The target is a noncanonical pyrimidine nucleotidase of the YjjG family from Eubacteriales, possibly just one domain of it.

Target sequence: MKYRALFLDMDGTFLDFAAAERAAFFSAMKAAGASVSEREYRIYSAINDGLWKSFERGEIQKQQIREGRFGLTFEKIGFPGDGIAVEKDYERLLGEGHDLIPHAGEVLEFLADRYPLYAVTNGFAAVQRNRLHMAGIDRYMTDLFISEEIGYQKPKKEFFDRCFARIGGDLSPSEVLLVGDSLTSDIRGANAAGLDACWFNPDRKANGAGVHVEYEIRCLTRLKELLGP

Starting binder: SIERKTARARRLGPAWRGIAQDAEQALARGDLAEARADVIRLDHNLNMQRDNPIFWPLYGYPLKARSERLKRAVGL

Computed backbone of the complex, before any changes:
């Protein structure tokens, strides 16, 4: 097999971020005294996604997401709450969200028996560590590479350069497969840093980002066929 | 299988010894911020194997002792 290690995206690939986001949103808003429905959640989710995309492009810093996402949501939905207080509660609650993407546990166990696994994430360090812990999948990882701790974010080549420096030895980027769901973060990052890319695309989205994938899969169990014996 | 679990533990031990070495080197050159970050990372990594009975006798206990010494040296 060509690959000697795997870089694994977490949110949207092995962890169900949408479920965690939704649960944390409704819980935090209820605690703040707000009566919200799917409409308000969709507004929040779009704002949050937009801010994370701006962060990927280097247009804002990660702290601006934390400081702004609830304030922007409250303006849109007409809620007169304290966005900073809700953010604190939301972040704690988000860190408790640990639903797995289908087959994630069985696939991670299979892969960890065969390859060193490195988690690669742009999320907040404390949140991501707790979610991996509660999901029971942190035990499969050789290391976690979190943008906040690395000092750069996906898709920046420098993020991956620092990951390889931390791994050490003679591992070449061309010997690493990155598995991720985000064309603009994961796949573009792999392209920039010389890793092969596996796009996890369960929703059959079009590749509108002009990036190259070596593999496209719709179920995580396909990784056992691609990377198994 | 037990063979695969053992092989996984043997990959983790050397990798995390490298983290401890990086922390010690950072401390030796007076880079306290880097040393603290490295020892925090090592401690997080050890916790990821908290329930692994193969890893701890082979690598975990020596690395934990090293981590505890480093924490004291960097003021954690």
């Amino acid at each position: 097999m060509k690959y000697r290690a795997l870089f694994l995206d977490m949110d949207g690939t092995f962890l169900d971020f949408a479920a965690a986001e939704r649960a944390a949103f409704f819980s935090a808003m209820k605690a703040a005294g707000a009566s919200v429905s799917e409409r308000e959640y969709r507004i929040y989710s779009a704002i949050n996604d937009g801010l994370w995309k701006s962060f990927e492009r280097g247009e804002i810093q990660k702290q601006q997401i934390r400081e702004g996402r609830f304030g922007l949501t409250f303006e849109k939905i007409g809620f007169p709450g304290d966005g900073i207080a809700v953010e604190k509660d939301y972040e704690r609650l988000l860190g408790e969200g640990h639903d797995l993407i289908p087959h994630a546990g069985e696939v991670l166990e299979f892969l960890a028996d065969r390859y060193p696994l490195y988690a690669v994430t742009n999320g907040f360090a404390a949140v991501q560590r707790n979610r991996l812990h509660m999901a029971g999948i942190d035990r499969y990882m050789t290391d976690l590479f979190i943008s906040e701790e690395i000092g750069y974010q996906k898709p920046k080549k420098e993020f991956f350069d620092r990951c390889f420096a931390r791994i050490g030895g003679d591992l070449s980027p061309s010997e690493v497969l990155l598995v991720g769901d985000s064309l603009t973060s994961d796949i573009r990052g792999a392209n920039a840093a010389g890793l092969d890319a596996c796009w996890f695309n369960p929703d059959r989205k079009a590749n509108g980002a002009g990036v190259h994938v070596e593999y496209e899969i719709r179920c995580l169990t396909r990784l056992k066929e691609l990377l198994g014996p | 299988s037990i063979e695969r679990k053992t092989a996984r533990a043997r990959r983790l031990g050397p990798a995390w010894r490298g983290i401890a070495q990086d922390a010690e080197q950072a401390l030796a050159r007076g880079d306290l911020a880097e040393a603290r970050a490295d020892v925090i990372r090592l401690d997080h990594n050890l916790n990821m194997q908290r329930d692994n009975p193969i890893f701890w006798p082979l690598y975990g206990y020596p690395l934990k002792a090293r981590s505890e010494r480093l924490k004291r040296a960097v003021g954690l």

All structures and binding outcomes here are computational predictions, and none has been measured.

## Step 1

The binder edits are A15->E, R41->L and M48->L. A15, in helix 1, grazes target T142. In helix 2, R41 forms a salt bridge with target D143 and lies against R166, while M48 rests on target D138, M141 and L144.

Relative to the starting baseline, this is predicted to be a much poorer binder. No reliable pose emerges. Leucine cannot pair with D143, which may explain part of the loss.

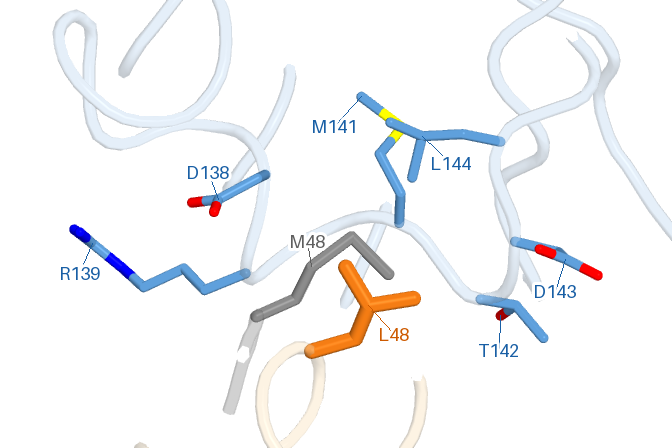
M48->L near target D138, M141 and L144, with the old side chain gray, the new one orange and target residues blue. Each close-up shows one of several predicted models, with close polar atoms joined by dashes; the text counts only contacts that most of the models share.

## Step 2

R11->S, I19->L, R41->K and N47->M come together. R11, in helix 1, hydrogen-bonds to the target backbone at A112 and Y115, and R41 pairs with target D143. I19 and N47 only brush target D143 and H133, respectively.

The set severely impairs predicted binding, and the binder finds no convincing placement. Serine is probably too short for R11's bonds, and lysine keeps R41's charge without its forked hydrogen-bonding tip.

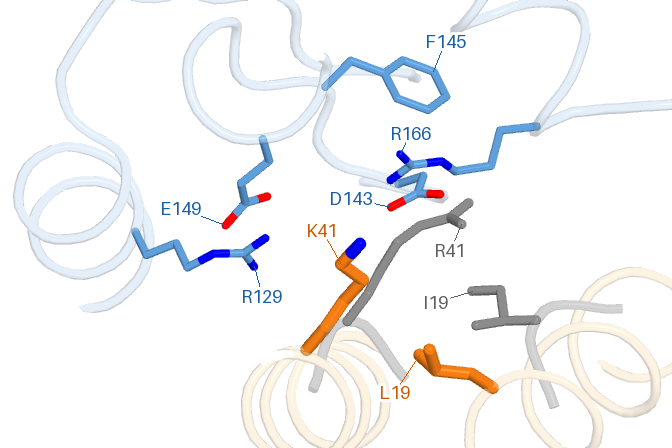
R41->K and I19->L with target D143, F145 and R166.

## Step 3

This step makes S1->M, N45->L and M48->F. S1 has no lasting target contact. N45, in helix 2, hydrogen-bonds to target D143, and M48 lies on target D138, M141 and L144.

Once these are introduced, the design is expected to bind far more weakly. M1 stays free, L45 touches D143 without bonding, and F48 loses L144. A greasy group beside a carboxylate and a rigid ring replacing flexible methionine are both plausible costs.

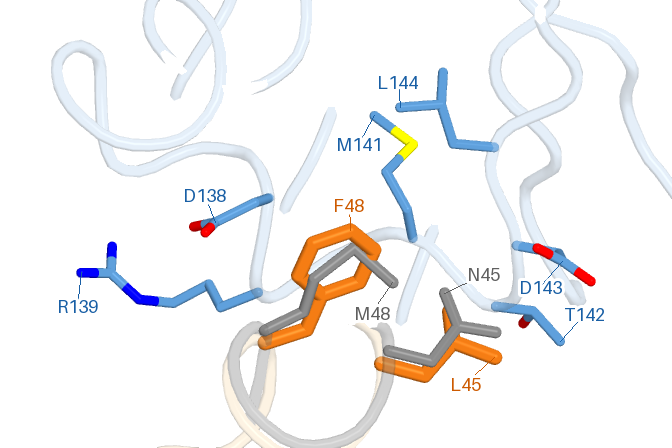
M48->F and N45->L with target D138, M141, D143 and L144.

## Step 4

The edits are P14->A, H44->R and P62->G. The prolines, in helices 1 and 3, make no steady target contact. H44, in helix 2, leans on target R129.

Relative to the baseline, the modelled interaction is stronger, and all three edits carry forward. R44 still lies against R129, despite their like charges, and reaches target E149 for a salt bridge. Binder R8 gains a hydrogen bond to the backbone of target R139. A14 and G62 remain uninvolved, but removing prolines could affect the helices, so the gain cannot be assigned to R44 alone.

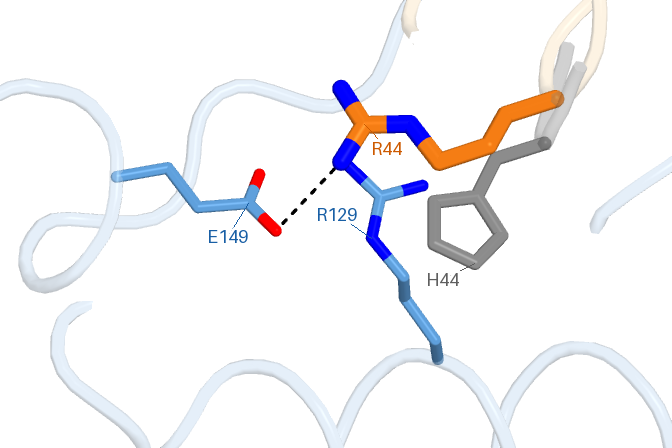
H44->R with target R129 and E149.

## Step 5

K5->R, R11->N, R41->K and N45->D are combined. K5, in helix 1, forms salt bridges with target E109 and D113, and R11 bonds to the backbone of target A112. R41 and N45 both hold target D143, with R41 also bonding to the backbone of target R166.

What follows is a large predicted impairment, with no dependable pose. D45 would put a negative charge beside D143, and N11 may fall short of A112.

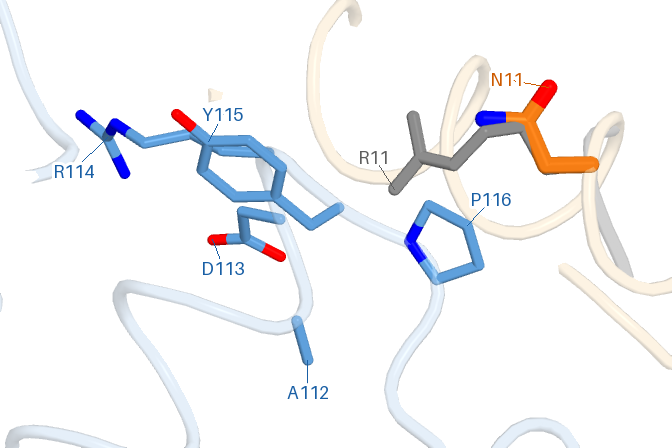
R11->N, laid onto the earlier pose, near target A112, D113 and Y115.

## Step 6

Three arginines change: R4->A, R41->K and R50->L. R4, in helix 1, rests on target D113 and R114, and R41 links target D143 and R166. R50, in a loop, hydrogen-bonds to target H133 and pairs with D138.

With these edits, the binder is predicted to grip the target much worse. It adopts a different pose in which A4 and L50 have no steady partners. K41 keeps the D143 salt bridge but loses R166, suggesting that charge alone does not reproduce arginine's role.

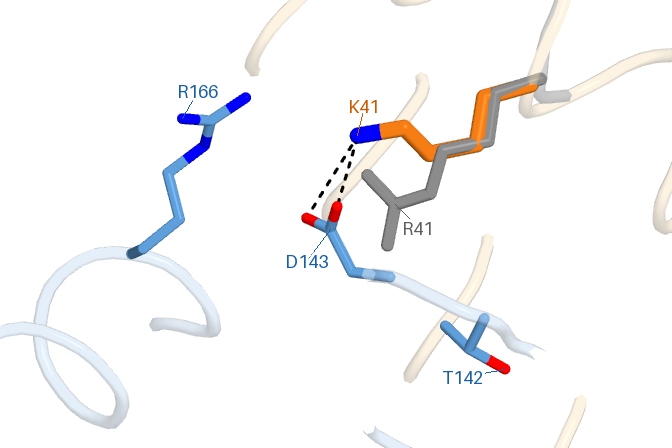
R41->K with target T142, D143 and R166, with the old binder laid onto the new pose.

## Step 7

The edits are L12->M, R41->Y, R44->K and R50->Q. L12, in helix 1, sits on target T142. R41, R44 and R50 form salt bridges with target D143, E149 and D138, respectively.

The result is a far poorer predicted binder than the baseline. M12 contacts target Y140 instead, K44 keeps R44's partners, and Q50 holds only target H133. Y41 hydrogen-bonds to D143 but lacks the salt bridge and the bond to the target's R166 backbone, a likely contributor to the loss.

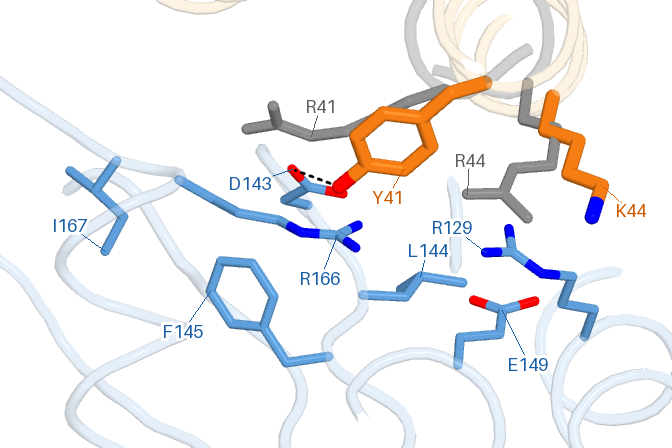
R41->Y and R44->K with target R129, D143, E149 and R166.

## Step 8

R8->L, R11->H and A15->L all fall in helix 1. R8 rests on target A112, pairs with D113 and bonds to the R139 backbone. R11 bonds to the backbone of target A112, and A15 skims target T142.

Together they sharply reduce computed binding, leaving no trustworthy pose. Leucine can make neither of R8's polar bonds and histidine has less reach than R11, so helix 1 may lose its anchors.

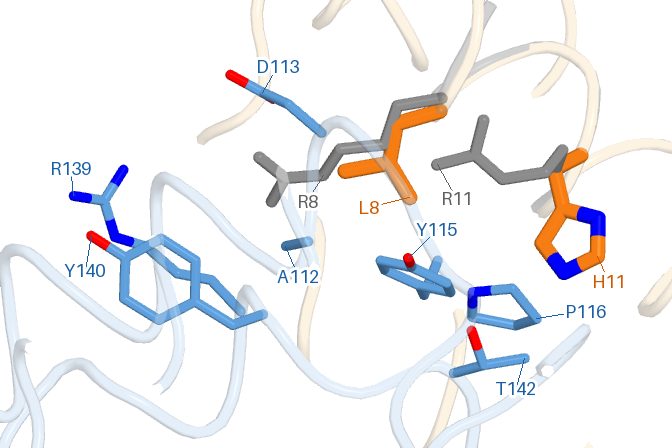
R11->H and R8->L, laid onto the earlier pose, near target A112, D113 and R139.

## Step 9

This step applies R8->W, I19->A and R41->K. R8 spans target A112, D113 and R139. I19 has only a glancing contact with target D143, which R41 holds by a salt bridge.

The design becomes a much weaker binder in the prediction, without a well-defined placement. Tryptophan offers bulk but no charge for D113, although K41, present in earlier losses too, could also be responsible.

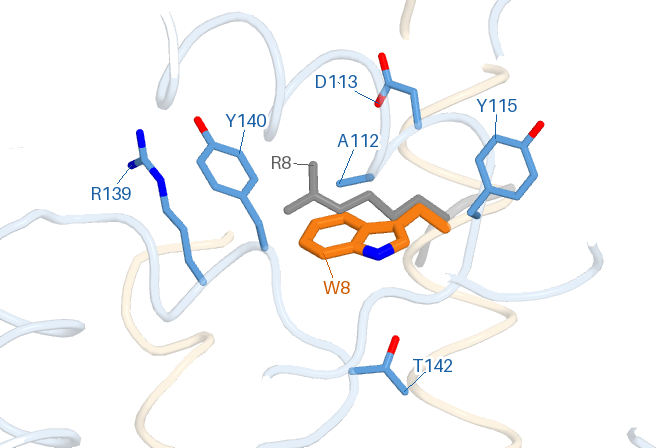
R8->W with target A112, D113, R139 and Y140.

## Step 10

K5->S, W16->Y, G18->F and D22->Q alter helix 1. K5 pairs with target E109 and D113. W16 lies on target T142 and bonds to its backbone. G18 and D22 have no steady partners.

The predicted interaction is stronger than the baseline's, and all four edits carry forward. S5 gives up the salt bridges, Y16 keeps both T142 contacts, and Q22 remains free. F18 settles against target I167 and G168. In helix 2, N45 and M48 now pack against target D143, and Q49 moves its backbone bond from target R139 to M141. The new hydrophobic contact at F18 is a plausible source of the gain, though it is not tested alone.

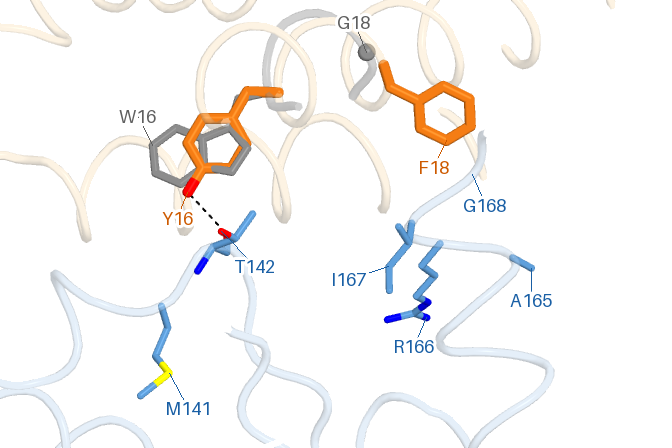
W16->Y and G18->F with target T142, I167 and G168.

## Step 11

The edits are L12->V, F18->M and I19->L. L12 rests on target T142, F18 covers target I167 and G168, and I19 grazes target D143.

What follows for predicted binding is a steep decline. V12 hardly reaches T142, M18 keeps only G168, and L19 has no lasting contact. Binder M48 also loses target M141. Even these conservative swaps thin the packing, so shape seems to matter as well as hydrophobicity.

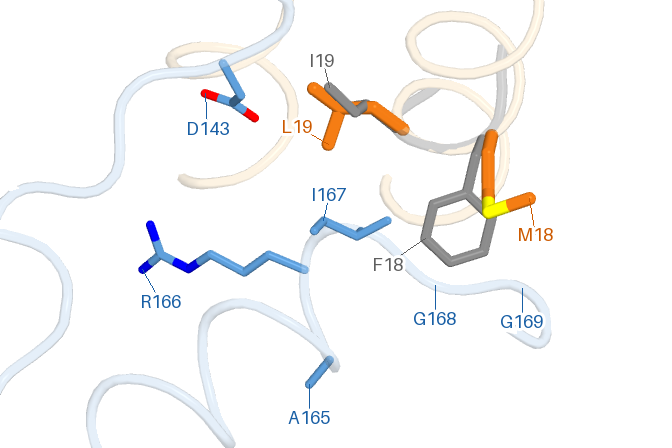
F18->M and I19->L with target D143, I167 and G168.

## Step 12

R4->M, L12->Q, Y16->N and R41->F come together. R4 lies on target D113 and R114, L12 and Y16 meet target T142, and R41 holds target D143 and R166.

This binder is expected to grip far worse, and no credible pose is found. Phenylalanine cannot make R41's polar bonds, and polar Q12 may suit the T142 contact less well than leucine.

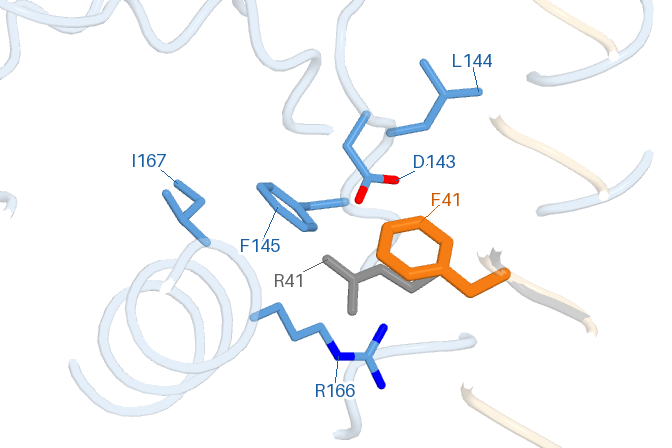
R41->F, laid onto the earlier pose, near target D143, F145 and R166.

## Step 13

The set is F18->A, N45->D, M48->Q and R50->I. F18 covers target I167 and G168, and N45 bonds to target D143. M48 nestles among target D138, M141, D143 and L144, while R50 holds target H133 and D138.

Relative to the baseline, the design is modelled as a much poorer binder, with no reliable placement. Likely costs are the missing ring at 18, repulsion between D45 and D143, and a polar amide facing M141 and L144.

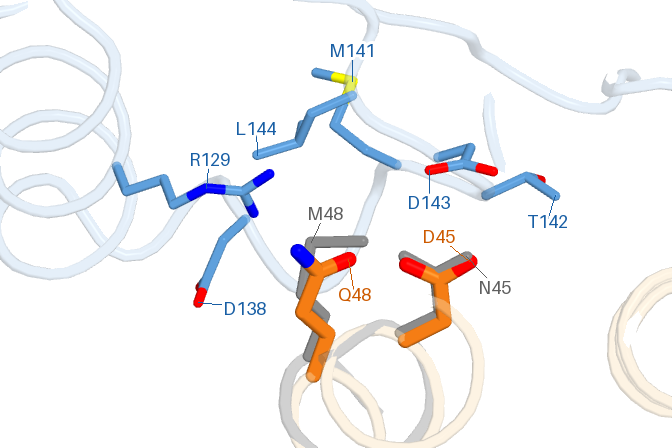
M48->Q and N45->D, laid onto the earlier pose, near target M141, D143 and L144.

## Step 14

The edits are Y16->S, R44->M and R50->A. Y16 packs and bonds at target T142. R44 leans on target R129 and pairs with E149, and R50 holds target H133 and D138.

They leave predicted binding about where it is, and the baseline stays. S16 and A50 have no steady contacts, while M44 keeps R129 but loses E149. Binder Q22 gains a bond to the backbone of target A165, and Q49's bond returns to target R139. The lost contacts may be dispensable, or offset by the new bond and relief of repulsion with R129.

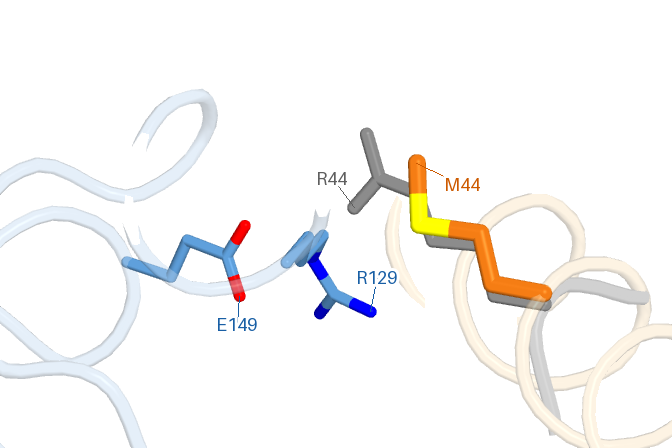
R44->M with target R129 and E149.

## Step 15

R8->E, R11->I and R50->L are combined. R8 pairs with target D113 and bonds to the R139 backbone, R11 bonds to target A112, and R50 holds target H133 and D138.

Once they are introduced, predicted binding is far weaker and the pose is unresolved. E8 would face like-charged D113, and I11's side chain cannot hydrogen-bond. Since step 14 tolerates losing R50, the helix 1 edits are the likelier cause.

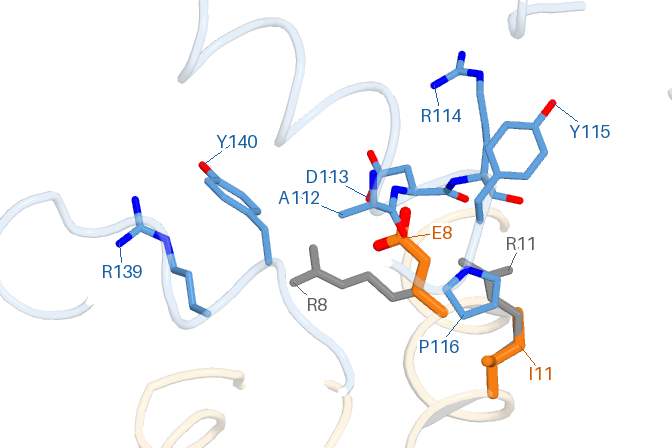
R8->E and R11->I, laid onto the earlier pose, near target A112, D113 and R139.

## Step 16

This step makes F18->G, R41->D, R44->H and N45->V. F18 covers target I167 and G168, R41 and N45 hold target D143, and R44 meets target R129 and E149.

The computed interaction is much weaker than the baseline's. G18 loses its contacts, H44 keeps only R129, and V45 touches D143 without bonding. D41 forms a salt bridge with target R166 but sits close to like-charged D143. Pairing with R166 apparently cannot make up for the combined losses.

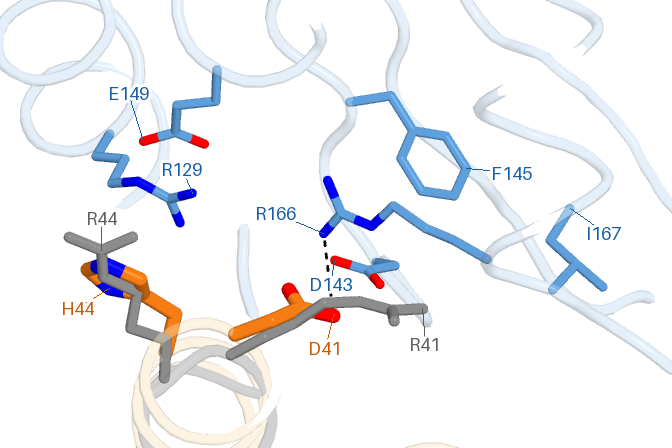
R41->D and R44->H with target R129, D143, E149 and R166.

## Step 17

Helix 1 receives R4->W, R11->D and F18->Q. R4 rests on target D113 and R114, R11 bonds to the backbone of target A112, and F18 covers target I167 and G168.

A large predicted impairment follows. The binder takes another pose, with no steady contact from any new residue. Aspartate cannot donate R11's hydrogen bond and glutamine lacks F18's nonpolar face, so the helix probably loses support at separate points.

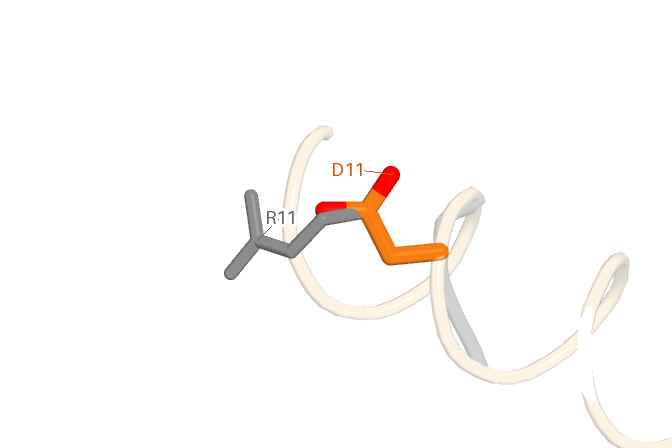
R11->D, with the old binder laid onto the new pose and no target residue close enough to draw.

## Step 18

The edits are L12->F, F18->I and R50->E. L12 sits on target T142, F18 covers target I167 and G168, and R50 holds target H133 and D138.

With them, the binder's predicted grip is far worse. The pose shifts: F12 lies along target D113 to P116, I18 moves to target G168 and G169, and E50 has no steady partner. The larger ring at 12 may displace helix 1, and E50 could be repelled by D138.

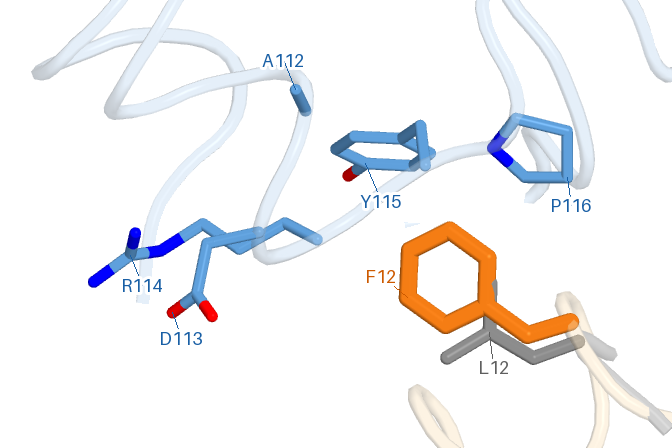
L12->F near target D113, R114, Y115 and P116, with the old binder laid onto the new pose.

## What the predictions favor

The best design is the baseline from step 10, which has a confidently predicted interface. It differs from the start by K5->S, P14->A, W16->Y, G18->F, D22->Q, H44->R and P62->G.

Final binder: SIERSTARARRLGAAYRFIAQQAEQALARGDLAEARADVIRLDRNLNMQRDNPIFWPLYGYGLKARSERLKRAVGL

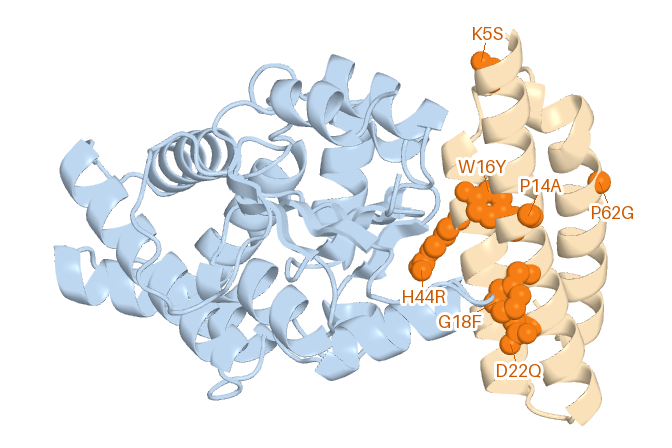
The final complex, with the target pale blue, the binder pale orange and side chains that differ from the start as orange spheres.

Because edits always come in groups, each position's preference is an inference. On helix 2, the predictions favor arginine at 41 to hold target D143 and the R166 backbone, a neutral hydrogen-bonding asparagine at 45 for D143, and flexible methionine at 48 against target M141 and L144. On helix 1, they favor arginines at 8 and 11 for target D113 and nearby backbone, leucine at 12 on target T142, and phenylalanine at 18 over target I167 and G168. R4 is also best kept, on thinner evidence.

Binder positions 5, 16, 44 and 50 look more forgiving, since each can give up a salt bridge or hydrogen bond in a design predicted to bind as well or better. The predictions argue against acidic side chains facing target D113 or D143, against reshaping the packing at 12, 18 and 48, and against replacing R41, even with lysine.